# Mutating a minibinder against bacterial aspartate 1-decarboxylase

The starting design was a 91-residue minibinder that lay edge to edge with a strand of its target, bacterial aspartate 1-decarboxylase.

Target sequence: MLRTLLKAKLRGGRLTGTELHYEGSIAIDRRLMEAADILAGEQVHVLNLSNGSRLITYAIPAPAASGALALRGAAARLGQTGDEVILLTYAQVDDLEARSFRSRVVHLGKHNRLAGKTPKRKA

Starting binder: GDDDYLYELIVDDDGDGDDFRVYIKVDDEYDDYYIYIFYNNEEHIFYVERGDITLEQLAQFAEEAYLVHRDEDDIDAFIDDFFDDVERANQ

Backbone model:
């Protein structure tokens, strides 16, 4: 028997943009995708805490360390910049593996960054 | 590849499956600490700028987080409060 289990959660994020005239997806900072083990094209559920909506779309990479979380295409109608969101991915896991299956939670800081680089001072 | 952790805390609770683990390393590409915390069958991933906190402070945090978890206190709130404090102190 296969179970649908939470694979990854990105929490503490806020939408950085909406782009109606692009192909539908969510653009996600590639560094966040790598931390959460999310592949390009992978199905993503977006829970919008600001308006209560839930949408299902797919991930496309945005520049690493940009903090990008941007809804594109028709999905752009279901949120606005600044909305607080949680991104979820799921896995189909066989019963034998399900008991040892581990979910991953990636915690985002300000501006959706895992961390930022502080510019080094020049002498 | 193989990770060279700067700090490891590994507590395997004998017989009850309540493992607790903390791993800390440097992410050289972004000059961050990578912080991995495992409890309650969940992997929690944090990154912190190396200028915002010392490894000694992170190690002390890891030990305190274990005690909060061991004592069945609210570890989620403890961890959130800790990293909120780090951000606040570095504004």
């Amino acid at each position: 028997m296969l179970r649908t289990l939470l694979k990854a959660k990105l929490r503490g994020g806020r939408l950085t943009g909406t782009e109606l005239h692009y192909e539908g997806s969510i653009a996600i900072d590639r560094r966040l995708m790598e931390a959460a083990d999310i592949l390009a094209g992978e199905q993503v559920h977006v829970l919008n805490l600001s308006n209560g909506s839930r949408l299902i779309t797919y991930a496309i990479p945005a520049p690493a360390a940009s903090g990008a979380l941007a809804l594109r295409g028709a999905a752009a109608r279901l949120g606005q910049t600044g909305d607080e969101v949680i991104l979820l991915t799921y896995a189909q896991v066989d019963d034998l593996e399900a008991r040892s299956f581990r979910s991953r939670v990636v915690h985002l800081g300000k501006h959706n960054r895992l961390a930022g680089k502080t510019p080094k001072r020049k002498a | 590849g193989d990770d060279d952790y700067l700090y490891e805390l590994i507590v395997d609770d004998d017989g009850d499956g309540d493992d607790f683990r903390v791993y800390i390393k440097v992410d050289d590409e972004y000059d961050d600490y990578y912080i991995y915390i495992f409890y309650n069958n969940e992997e929690h991933i944090f990154y912190v700028e190396r200028g915002d906190i010392t490894l000694e402070q992170l190690a002390q945090f890891a030990e305190e987080a274990y005690l909060v978890h061991r004592d069945e206190d609210d570890i989620d709130a403890f961890i959130d409060d800790f990293f909120d404090d780090v951000e606040r102190a570095n504004q």

The binder's fourth strand paired through its backbone with target V105 and H107, and the preceding loop with S103. Around this seam, binder D27 and D32 formed salt bridges with target R31, and binder D80 with target R11. All structures and binding effects here are computed estimates that experiments would have to confirm. Each design mutated the template, the best binder up to that point.

## Y47R

Binder Y47, on the fourth strand, rested against target R31 and L114. Carrying Y47R, the binder was predicted to attach far less firmly. No reliable pose emerged, though a positive charge beside R31 was a plausible cause.

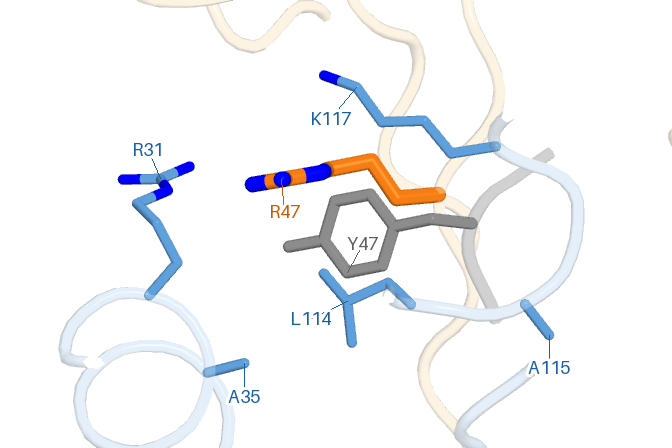
Y47R near target R31 and L114, with the old side chain gray, the new one orange and target residues blue. Here and below, any dashes link polar atoms that lie close in one sampled model; a bond that most other predictions lack is treated as absent in the text.

## E42D+F46W

On the same strand, E42 grazed target S103 and V105, and F46 lay against H107. Predicted affinity fell below the template's. D42 hydrogen-bonded to S103 and W46 still met H107, but binder N41 lost its backbone bond to S103, and binder E43 its contact with R102. Either mutation might have loosened this end of the seam.

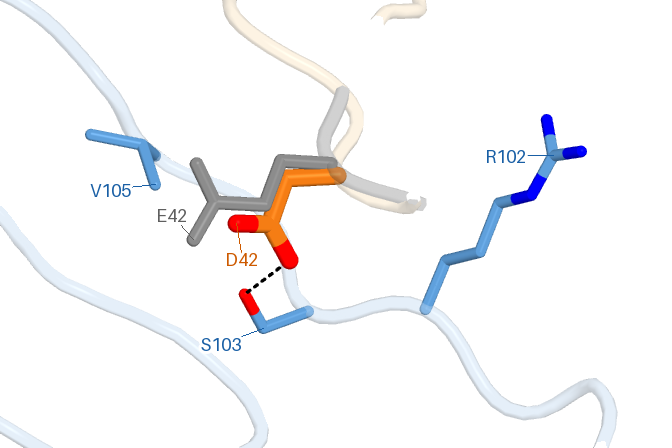
E42D beside target R102, S103 and V105.

## N41R

Loop residue N41 shared a backbone hydrogen bond with target S103. Versus the template, N41R was predicted to be the weaker binder. The arginine kept that bond and reached the backbone of target A98 and F101, but the pose shifted and binder D76 replaced D80 as the partner of R11. The new bonds apparently did not repay the rearrangement.

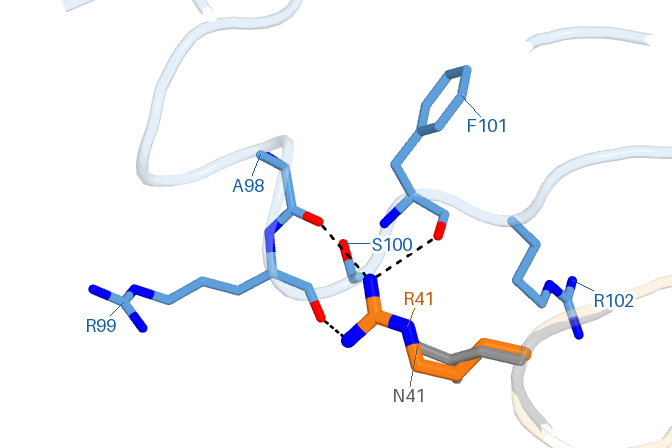
N41R alongside target A98, F101 and R102.

## Y47P

Proline replaced the tyrosine that leaned on target R31 and L114. Once Y47P was made, the modelled interaction was severely undermined. P47 still touched L114, but the pose moved, and binder E43 and E49 lost their packing against R102 and K117. Proline lacks a backbone NH and probably distorted the strand.

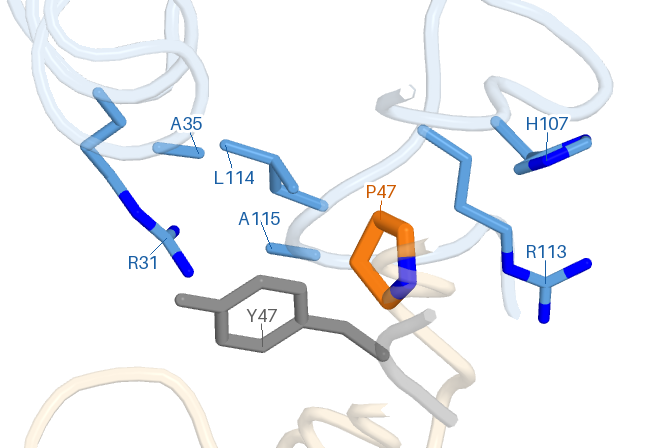
Y47P with target R31, A35 and L114.

## Y47A

Alanine removed the ring that had spanned target R31 and L114. In the model, this variant bound more strongly, and it became the template. A47 touched L114 and formed a backbone hydrogen bond with it, while binder Y34 also reached L114, although some packing along the seam was lost. A small side chain likely let the chains approach more closely here.

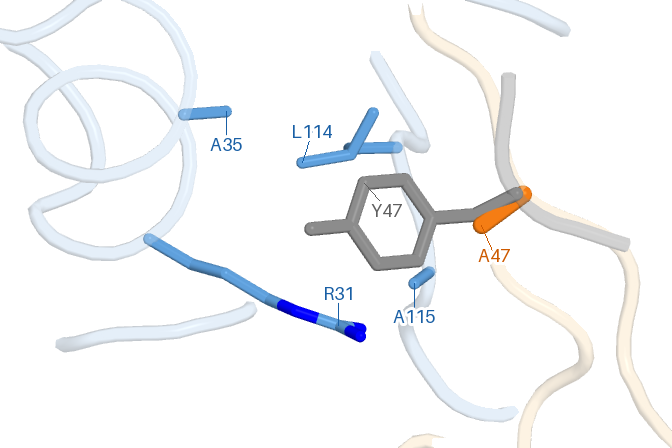
Y47A near target R31, L114 and A115.

## I79V+D80S

In the binder's second helix, I79 touched target H107 and D80 paired with R11. With I79V+D80S, the binder was expected to attach far less firmly. Neither new residue held a steady contact, the pose shifted, and binder A47 lost its backbone bond to L114. The helix seemed to brace the interface, though the two mutations' effects could not be separated.

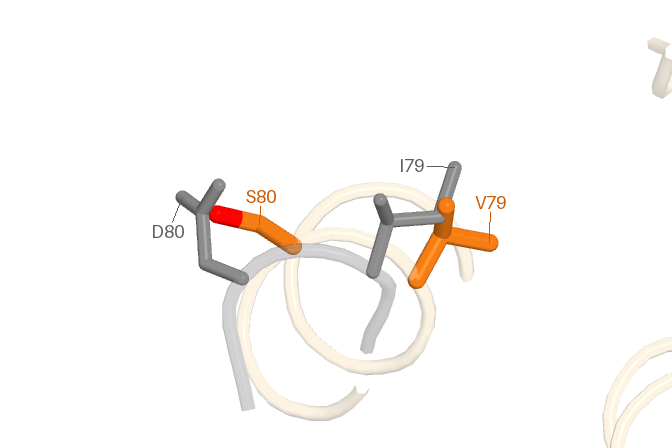
I79V+D80S, with the old binder laid onto the new pose and no target residue close enough to draw.

## Y39T+E43M

Loop residue Y39 had no stable target contact, while E43 paired with the backbone of target S103 and V105 and formed a salt bridge with R104. Computed affinity improved, and this design became the template. The backbone of T39 hydrogen-bonded to R102, and M43 kept the strand pairing and lay along R104 without the salt bridge. Binder E42 gained contact with V105 and I45 with A35, although binder R21 came near the like-charged R102. A snugger seam may explain the gain, which belonged to the pair together.

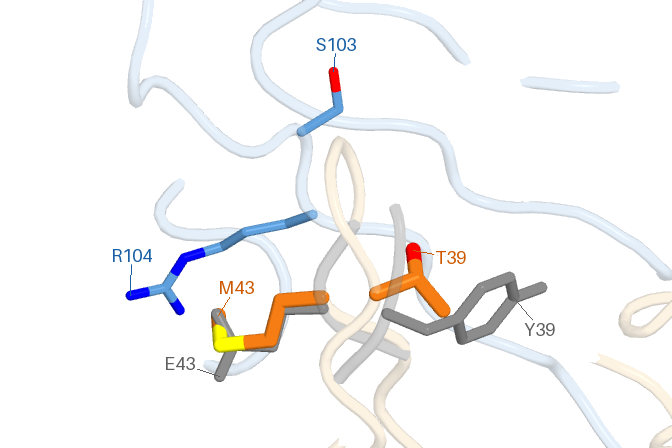
Y39T+E43M, with target S103 and R104.

## D32Q+V48L

D32, on the third strand, formed a salt bridge with target R31, and V48 brushed L114 and A115. Against the template, this variant was predicted to be the weaker binder. Q32 hydrogen-bonded to R31 and touched A115, L48 only skimmed A115, and binder F46 left H107. Losing the charge pair was a likely cost, but the leucine may have contributed.

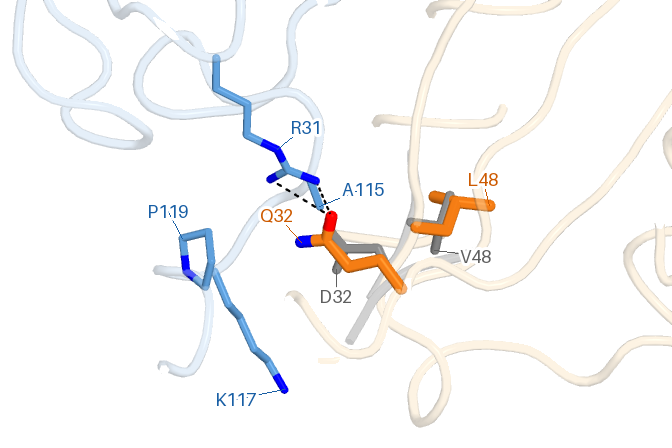
D32Q+V48L near target R31, A115 and K117.

## F83Y

F83, in the second helix, covered target H107, L108 and G109. After F83Y, the modelled interaction was essentially preserved, and the template stayed. Tyrosine kept that packing and hydrogen-bonded to the backbone of H107 and L114, while binder F46 lost H107. The hydroxyl's bonds perhaps only repaid the cost of shedding water.

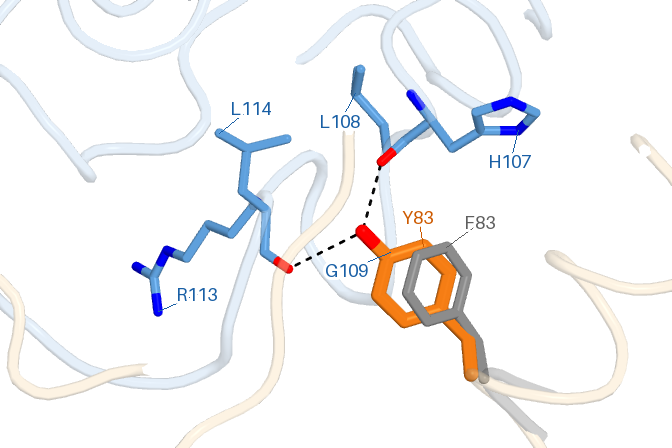
F83Y against target H107, L108, G109 and L114.

## E29L

Loop residue E29 made only glancing contact with target K120. The E29L variant appeared, by prediction, to bind about as strongly as the template and was not kept. Leucine found no steady partner, suggesting that this position was peripheral.

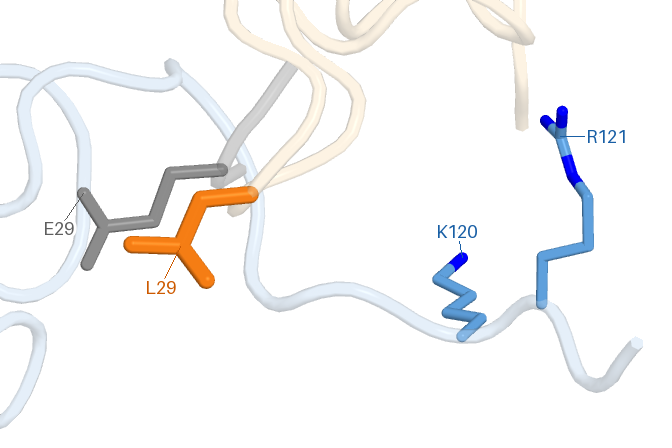
E29L near target K120 and R121.

## D76S

D76, in the second helix, touched target R11 and H107 and formed a salt bridge with R11. Carrying D76S, the binder was predicted to hold about as firmly, leaving the template unchanged. Serine still touched R11 without the charge pair, and binder F46 lost H107. Binder D80 presumably sufficed as the arginine's acidic partner.

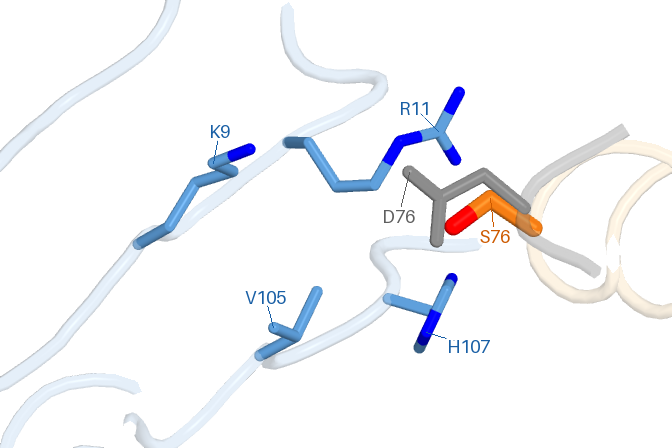
D76S with target K9, R11 and H107.

## N40Y

Loop residue N40 just reached target R102. Predicted affinity stayed near the template's, and N40Y was not retained. The ring only brushed F101 and R102, probably burying too little surface to matter.

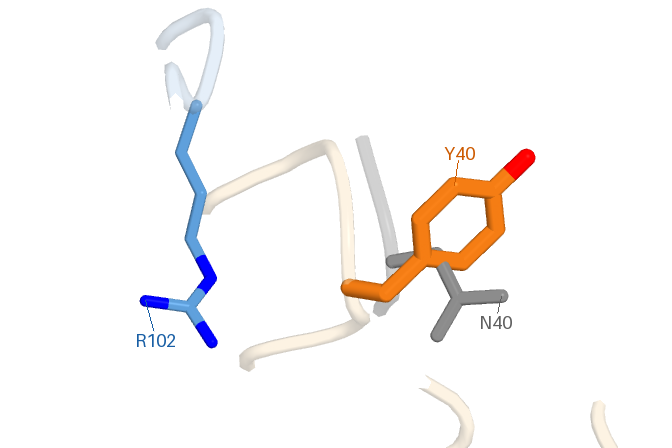
N40Y beside target R102.

## E49Q

E49, on the fourth strand, lay against target G116 and K117 and hydrogen-bonded to their backbone. E49Q was computed to be about as good a binder as the template, which stood. Glutamine kept only the K117 packing, so those hydrogen bonds seemed to be worth little.

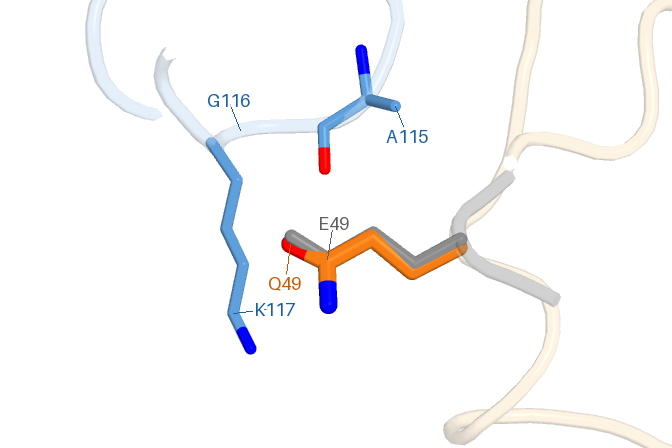
E49Q next to target G116 and K117.

## E29D+A47I

E29 skimmed target K120, and A47 sat against L114. With both mutations made, the modelled interaction was weakened. D29 had no steady contact, and I47 met R31 instead of L114. Binder Y34 also moved from L114 to R31, and binder F83 lost H107. Since position 29 had tolerated leucine, the bulkier residue at 47 was the likelier cause.

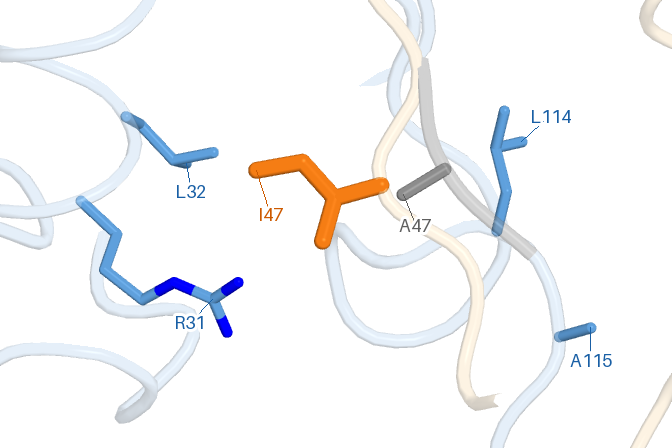
A47I with target R31, L114 and A115.

## Y30D+D80E

Loop residue Y30 nestled against target R31, A65 and P119, while D80 paired with R11. In the model, this variant bound far less strongly than the template. D30 formed a salt bridge with R31, but the ring's packing disappeared, as did binder D32's bridge to R31. E80 still paired with R11 but came close to the binder's own E84. Lost packing and crowded negative charges could both have contributed.

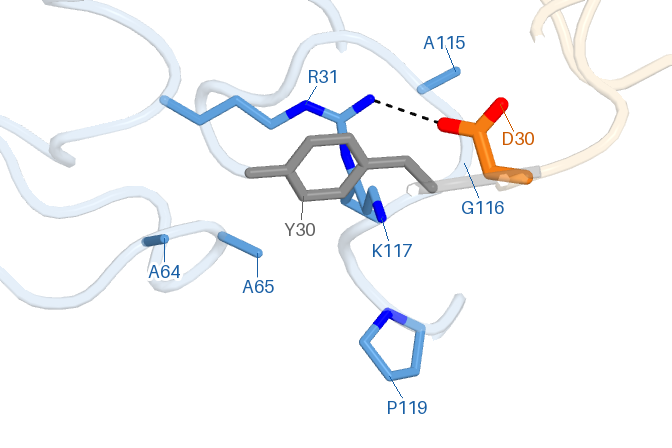
Y30D among target R31, A65 and P119.

## E42S

E42 rested on target V105. With E42S, the binder was expected to attach about as firmly, and the template was kept. Serine only grazed R102, S103 and V105, suggesting that the glutamate's packing added little.

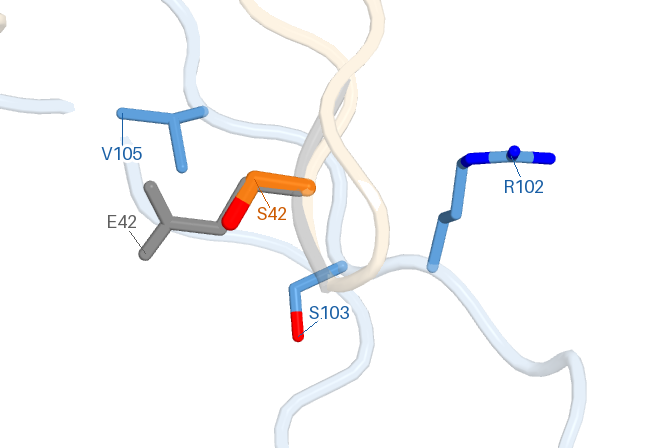
E42S near target R102, S103 and V105.

## E49S

Serine replaced the glutamate that touched and hydrogen-bonded to target G116 and K117. Predicted affinity was roughly retained, and the template did not change. S49 made slight contact with A115 and G116, while binder A47 gained contact with A115. As with glutamine, the acid appeared dispensable.

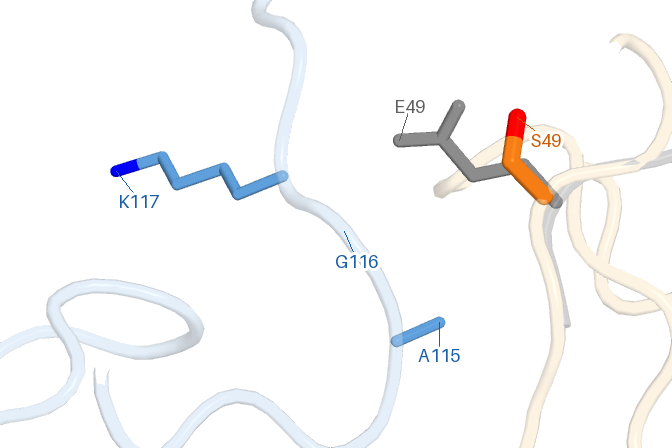
E49S beside target A115, G116 and K117.

## What the predictions favor

The best design was Y39T+E43M+Y47A, which had a confidently modelled interface and was predicted to bind far better than the start.

Final binder: GDDDYLYELIVDDDGDGDDFRVYIKVDDEYDDYYIYIFTNNEMHIFAVERGDITLEQLAQFAEEAYLVHRDEDDIDAFIDDFFDDVERANQ

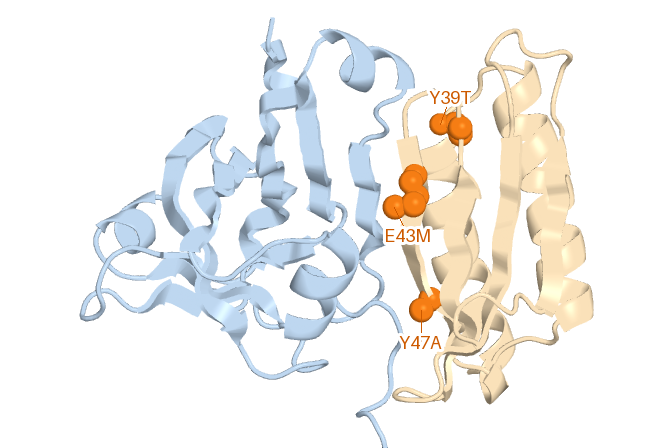
The final complex, with the target pale blue, the binder pale orange and the side chains changed by Y39T+E43M+Y47A as orange spheres.

The predictions favored a binder that extended the target's strand, with binder residues 41, 43 and 45 pairing through their backbones with S103, V105 and H107. Methionine at 43 along target R104 suited this seam when combined with threonine at 39. Position 47, facing target L114, did best with alanine. Arginine and proline there were strongly disfavored, and isoleucine probably hurt as well.

On the flanks, the models favored keeping the binder's aromatic Y30 and acidic D32 at target R31, and hydrophobic I79 and acidic D80 at H107 and R11, although all were tested only in paired mutations. Either phenylalanine or tyrosine served at 83, while binder positions 29, 40, 42, 49 and 76 tolerated the single mutations tried. Changes to avoid were those that displaced the pose or gave up established packing, since extra hydrogen bonds or salt bridges did not by themselves raise predicted affinity.